Student: The target is an acetyltransferase from Archangiaceae: MGEGAGAAGVDVIIRGARRSDALALYEIMSKPKVIWGTTVMPCTSELTAEKALGEENRHWFIATRARDGHVLGYLYLDWGHGRWRRIASLVMAIHDDAAGQGVGRMLLDKAIHVGFQYLDLQRIELEVYVDNPAAIHLYEKVGFVHEGTKRRNAIRDGVHVDGHMMAILKPLDG

The starting minibinder is: MTDREFLEKLLADLEEERRKAKAELEALDDYLDAHPIDQTPDPEKSKELEDIAFQMEIAITIMSFTIRRIKEVLEEEEQ

A model of the two together, with the target as the first chain:
Amino acid sequence: MGEGAGAAGVDVIIRGARRSDALALYEIMSKPKVIWGTTVMPCTSELTAEKALGEENRHWFIATRARDGHVLGYLYLDWGHGRWRRIASLVMAIHDDAAGQGVGRMLLDKAIHVGFQYLDLQRIELEVYVDNPAAIHLYEKVGFVHEGTKRRNAIRDGVHVDGHMMAILKPLDG
Amino acid sequence: MTDREFLEKLLADLEEERRKAKAELEALDDYLDAHPIDQTPDPEKSKELEDIAFQMEIAITIMSFTIRRIKEVLEEEEQ
């Protein structure tokens, strides 16, 4: 169980996703900082969140405020197939009102621990927009390593945005 | 029984076990939703139930990996 106090004194519990989380996930996905800083498409709907919760190749981590269960953020790992079955892509979003309180670090630490220790992953990777220095800094502090930059990776408000590819590897025995 | 027939039976059995586990998790989630942590007389019990749910989700994910691998093996043998 992933319980701990955040840097701002907010007690956070990390749990798995429930079907009832769909509205909270939609609300997070619709916030301006999340839309700007992540690959979440504008006009994301609650139905999109419901479908995401049902994806079979995906494992969720939900961060909640301990005192009342309010959802503060989420992280999911998406698995590859075949040759890539020990590799997961990571997507994380924090509620705009919960930003800067250590929630992202707690989600990352929990997901990496579970992924490497219980889910037999060897590599976790992500993409992050080049103009999101707070996220890049967080990933670097956790141990993600920059592996390359995709030019014109996405279009956001009619403008091309580059994306960094970053990954963390399970430590080798030894 | 052929290797293929054995794998098909193993796949069917494992898919049923996963279905049962998903149904049990859904029931536990419904119970937790009906007993919010800020309204329960026993918050520590609720925390224990959340931990159980978390472990069940890990187990279901592992079942899903195994199911997918068996399906891949069956597909390879068909070629």

Where do they meet?

Tutor: The binder's second helix lies across target Phe61, Trp79, Val114 and Leu119, while acidic residues on its first helix face target Arg18 and Arg19. All structures and binding effects here are computed predictions, not laboratory measurements.

Student: Do the binder mutations Lys47→Tyr, Glu57→Phe and Ile58→Glu, all in the second helix, together retain, exceed or fall short of the starting design's binding?

Tutor: They fall far short in the prediction, and no reliable bound arrangement emerges. Lys47 has no stable contact to lose, but Glu57 hydrogen-bonds to target Ala17's backbone and Ile58 rests against target Val114. Disturbing these may be costly, though no single mutation can be blamed.

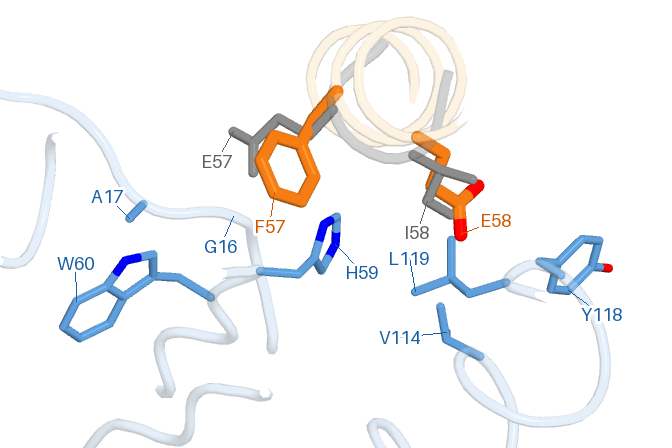
Glu57→Phe and Ile58→Glu overlaid on the earlier pose near target Ala17 and Val114, with old side chains gray, new ones orange and target residues blue. Each close-up shows one of several predicted models, with close polar atoms joined by dashes; the text counts only contacts that most of the models share.

Student: With Glu57→Gln alone, is the binder stronger or weaker?

Tutor: Stronger, as predicted, so this becomes the baseline, the design that further mutations build on. Glutamine keeps the contact with target Gly16 and the bond to Ala17's backbone. A neutral amide may sit more comfortably there than a charge.

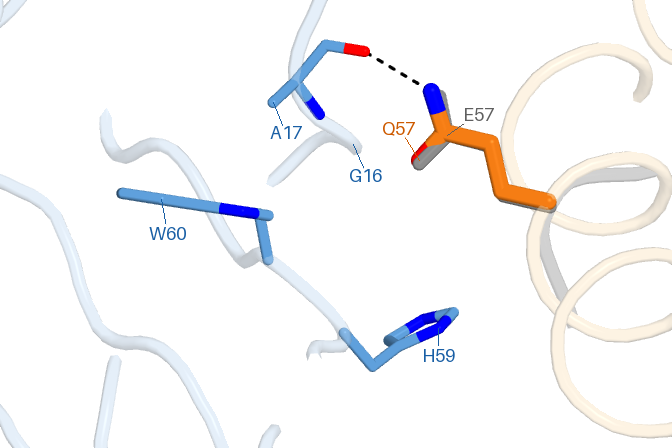
Glu57→Gln beside target Gly16 and Ala17.

Student: Does Arg18→Glu, in the binder's first helix, bring stronger binding?

Tutor: No, predicted binding matches the baseline, which stays. The salt bridge to target Glu56 disappears with nothing in its place, so it seems dispensable.

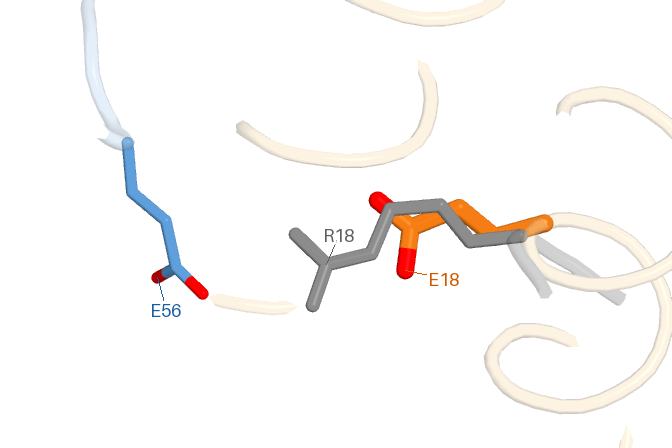
Binder Arg18→Glu near target Glu56.

Student: How does Phe54→Tyr, in the second helix, compare with the baseline?

Tutor: Its predicted binding falls short. Phenylalanine nestles among target Arg15, Phe61, Lys110 and Val114. Tyrosine picks up Gly16 but loses Lys110 and Val114, suggesting that the added hydroxyl displaces the ring.

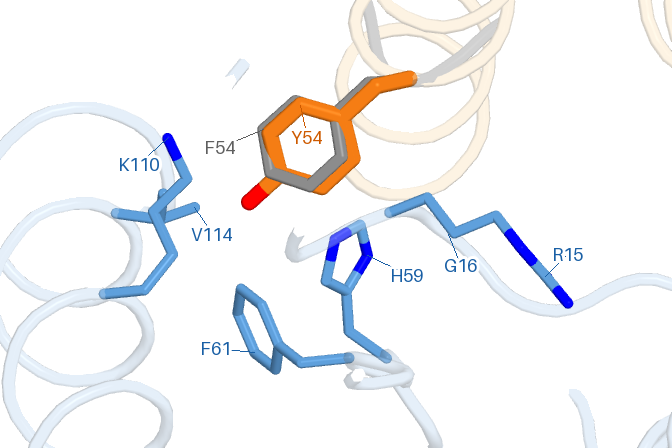
Phe54→Tyr among target Arg15, Phe61, Lys110 and Val114.

Student: Would Asp51→Glu, in the same helix, make a stronger or weaker binder?

Tutor: Neither; the prediction is comparable, and Asp51 stays. It only grazes target Met1, and the longer glutamate finds no lasting partner.

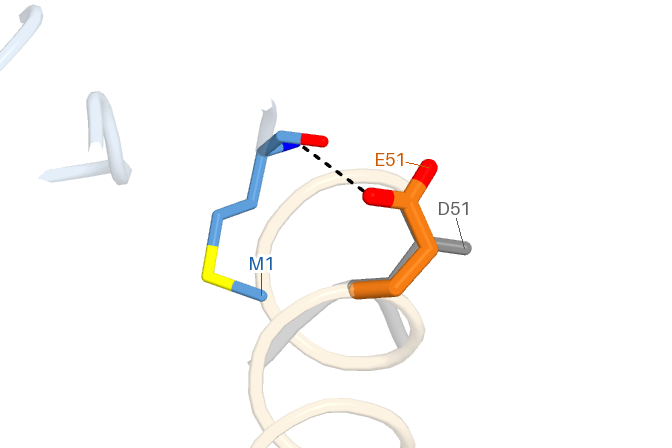
Asp51→Glu near target Met1.

Student: Does Asp33→Met, in the first helix, strengthen binding?

Tutor: No, modelled binding weakens. Aspartate forms a salt bridge with target Arg18 and a hydrogen bond with Ser20, whereas methionine merely leans on that arginine. The binder's loop also loses contact with target Asp68. A polar side chain seems to suit this spot.

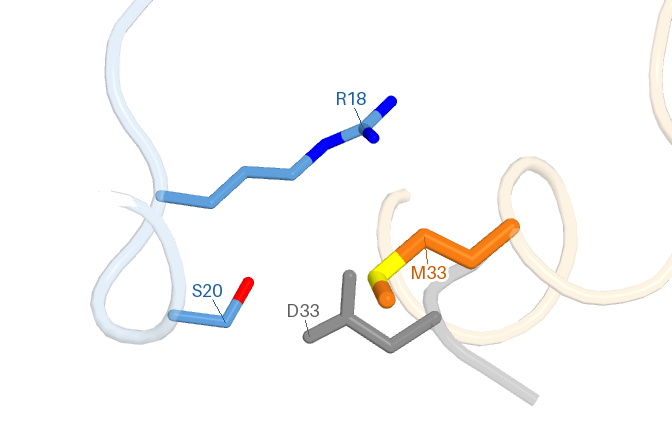
Asp33→Met beside target Arg18 and Ser20.

Student: Do Asp33→Gln, Glu50→Asp and Arg68→Gln together retain the baseline's binding?

Tutor: They are predicted to retain it, and are not carried forward. Gln33 gives up the salt bridge but still bonds to target Ser20, which may be what methionine lacks. In the second helix, Asp50 preserves the bridge to target Arg18, and Gln68, like arginine, engages target Trp79, Gly80 and His81. Individual gains and losses could cancel.

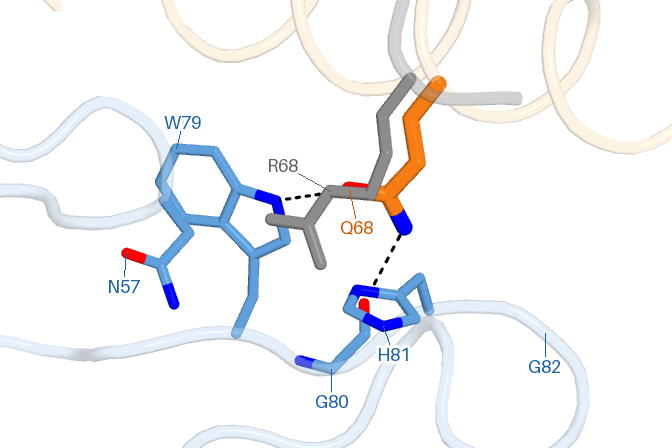
Arg68→Gln beside target Trp79, Gly80 and His81.

Student: Is the binder stronger or weaker with Glu50→Phe?

Tutor: Much weaker, by prediction. Glutamate touches target Met1 and pairs with target Arg18, while phenylalanine hardly reaches that arginine. The bulky ring may fit poorly here.

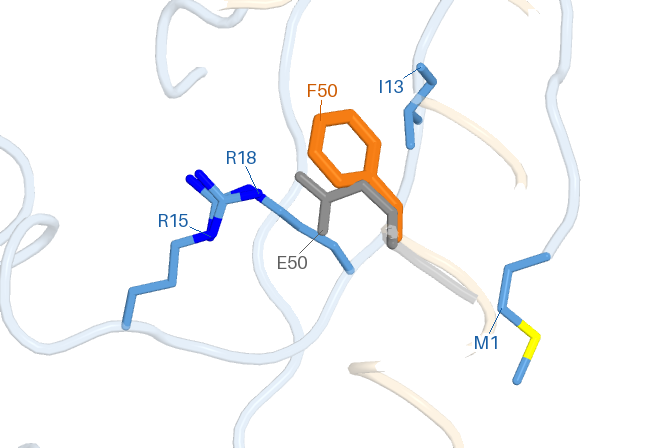
Glu50→Phe near target Met1, Arg15 and Arg18.

Student: Does Glu72→Asp, late in the second helix, improve binding?

Tutor: Yes, stronger binding is predicted, and this round sets a new baseline. Aspartate keeps the contact with target His81 and the bond to Gly82's backbone, and adds a hydrogen bond to His81. The shorter chain apparently places its carboxylate better, even though binder Arg68 loses its bonds to the target backbone.

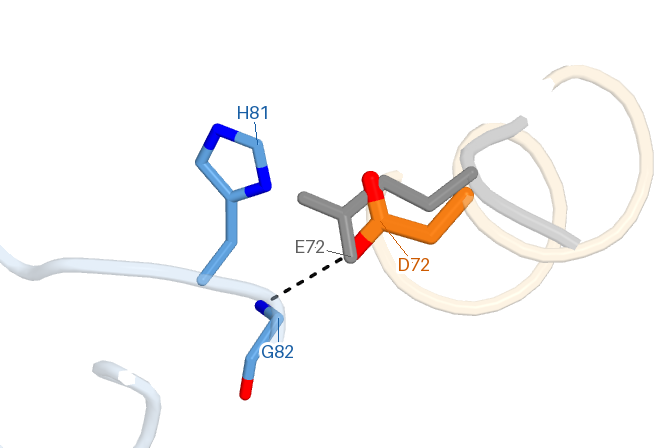
Glu72→Asp beside target His81 and Gly82.

Student: Does Gln57→Ile exceed that baseline, retain its binding or fall short?

Tutor: It falls far short in the prediction. Isoleucine still touches target Gly16 and His59, but its hydrocarbon side chain cannot bond to Ala17's backbone, a likely reason for the drop.

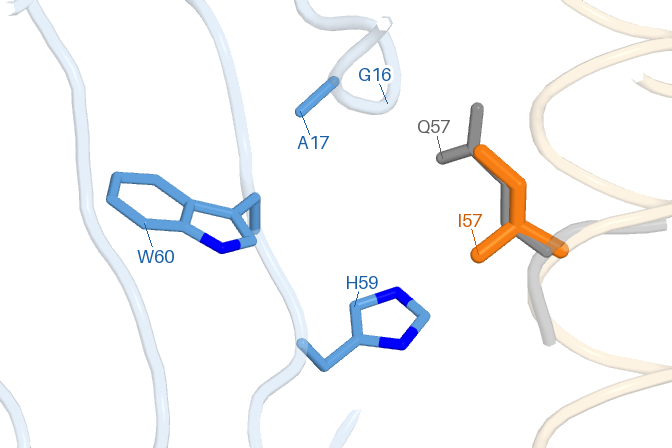
Gln57→Ile near target Gly16, Ala17 and His59.

Student: Would you call Ile58→Tyr stronger or weaker?

Tutor: Far weaker, as modelled. Isoleucine sits against target Val114 and Tyr118. Tyrosine leaves Val114, lying against Tyr118 and Leu119 and bonding to Tyr118's backbone. The new contacts evidently do not compensate, perhaps because this hydrophobic patch favors a compact side chain.

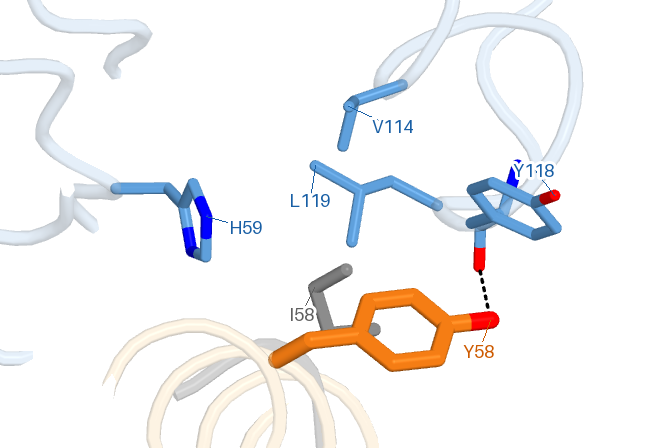
Ile58→Tyr among target Val114, Tyr118 and Leu119.

Student: Does Gln57→Ser give stronger binding?

Tutor: No, predicted binding weakens greatly. Serine only brushes target Gly16 and His59, and the bond to Ala17 is gone. Polarity seems insufficient without glutamine's reach.

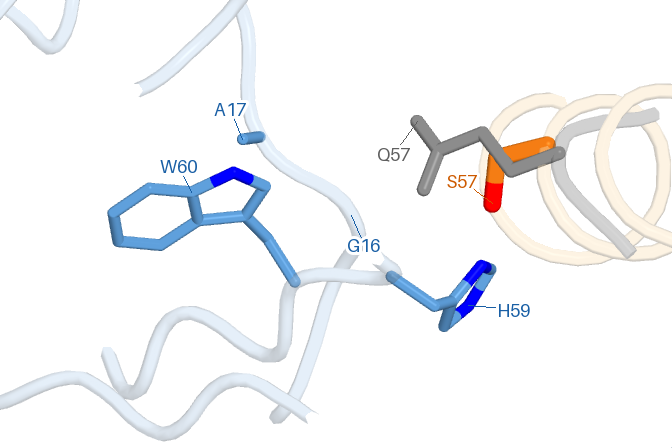
Gln57→Ser near target Gly16, Ala17 and His59.

Student: How do Glu26→Gln, Phe65→Val and Asp72→Lys together compare with the baseline?

Tutor: They are predicted to fall short. In the first helix, Gln26 loses the salt bridge to target Arg19. In the second, Val65 keeps target Trp79 but loses Leu119, and Lys72 abandons target His81 and Gly82 for Trp84. Any of these could contribute.

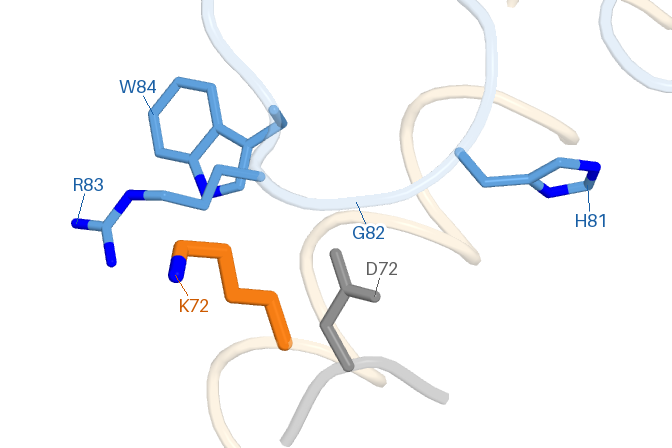
Asp72→Lys near target His81, Gly82 and Trp84.

Student: Is Glu50→Leu a stronger or weaker binder?

Tutor: Neither in the prediction, so Glu50 stays. In this baseline it only skims target Met1 and Arg18, and leucine settles against Arg15 instead. Charge therefore looks optional here, and phenylalanine's penalty more likely reflects size or shape.

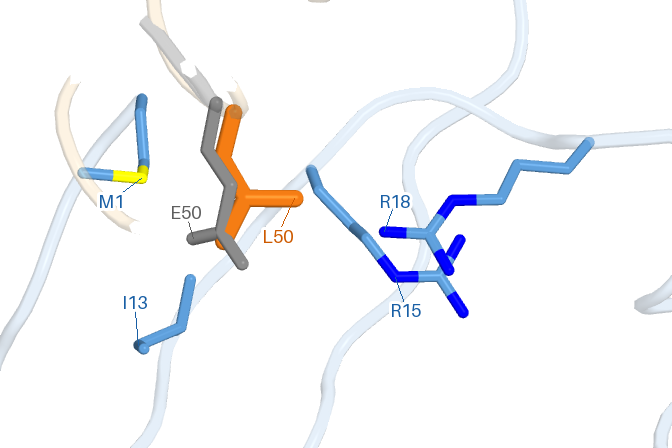
Glu50→Leu near target Arg15 and Arg18.

Student: Does Asp29→Glu, in the first helix, strengthen binding?

Tutor: No, computed binding matches the baseline, which stays. Glutamate still touches target Arg18 but loses the salt bridge. Binder Asp30 meanwhile pairs with target Arg19, possibly offsetting that.

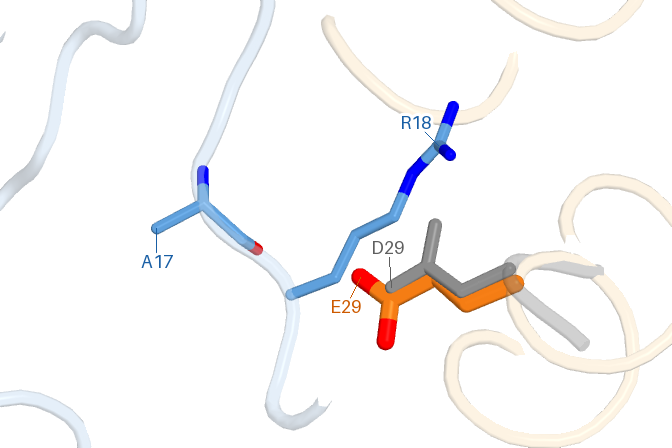
Asp29→Glu beside target Ala17 and Arg18.

Student: Does Gln57→Pro retain, exceed or fall short of the baseline's binding?

Tutor: It is predicted to fall far short. Proline loses target Gly16 and Ala17 and scarcely meets His59. It may also distort the helix, which would fit the loss of more distant contacts with target Ser20 and Asp68.

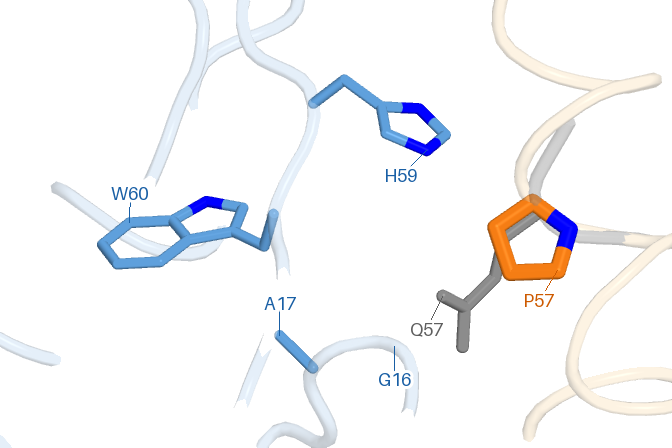
Gln57→Pro near target Gly16, Ala17 and His59.

Student: With Ile37→Pro, Phe65→Met and Arg69→His, is the binder stronger or weaker?

Tutor: Stronger, as predicted, and all three are kept. Pro37, in the loop between the helices, keeps target Asp68 and adds Gly69. Met65 covers target Trp79 and Leu119 as phenylalanine does. His69 still touches target Arg85, probably easing the repulsion between two arginines. The credit cannot be divided among them.

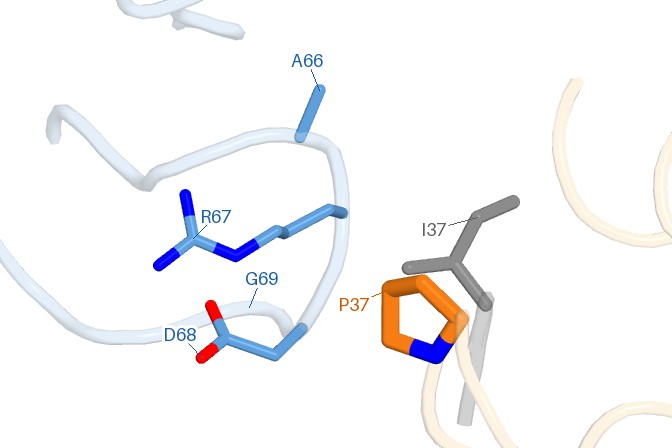
Ile37→Pro beside target Asp68 and Gly69.

Student: Which design is best overall?

Tutor: This one, combining Ile37→Pro, Glu57→Gln, Phe65→Met, Arg69→His and Glu72→Asp. Its modelled interface is confident, and its predicted binding far exceeds the starting design's: MTDREFLEKLLADLEEERRKAKAELEALDDYLDAHPPDQTPDPEKSKELEDIAFQMQIAITIMSMTIRHIKDVLEEEEQ

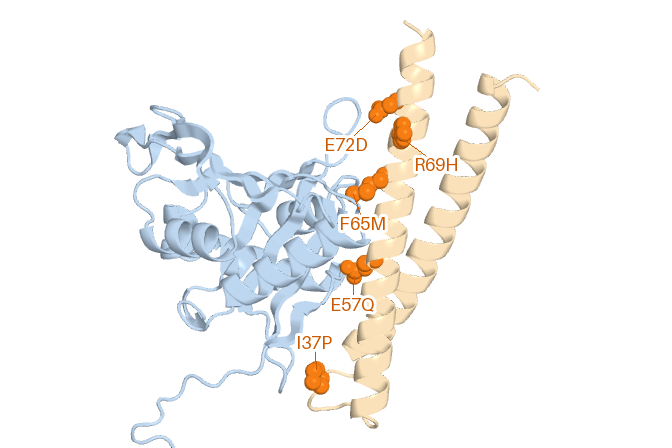
The final complex, with the target pale blue, the binder pale orange and the mutated side chains as orange spheres.

Student: So what does this target want from a binder?

Tutor: The predictions favor a hydrophobic face on the second helix: Phe54 against target Phe61 and Val114, a compact Ile58 against Val114, and a side chain at 65 long enough to span target Trp79 and Leu119. They also favor well-placed polar groups: neutral Gln57 reaching target Ala17's backbone, short acidic Asp72 at target His81 and Gly82, and a partner for target Ser20 at binder position 33. Pro37 and His69 are supported only as part of a combination.

Binder positions 18, 29 and 51 tolerate the mutations tried. The predictions argue against tyrosine at 54 or 58, phenylalanine at 50, methionine at 33, and side chains at 57 that give up the hydrogen bond to the target's backbone.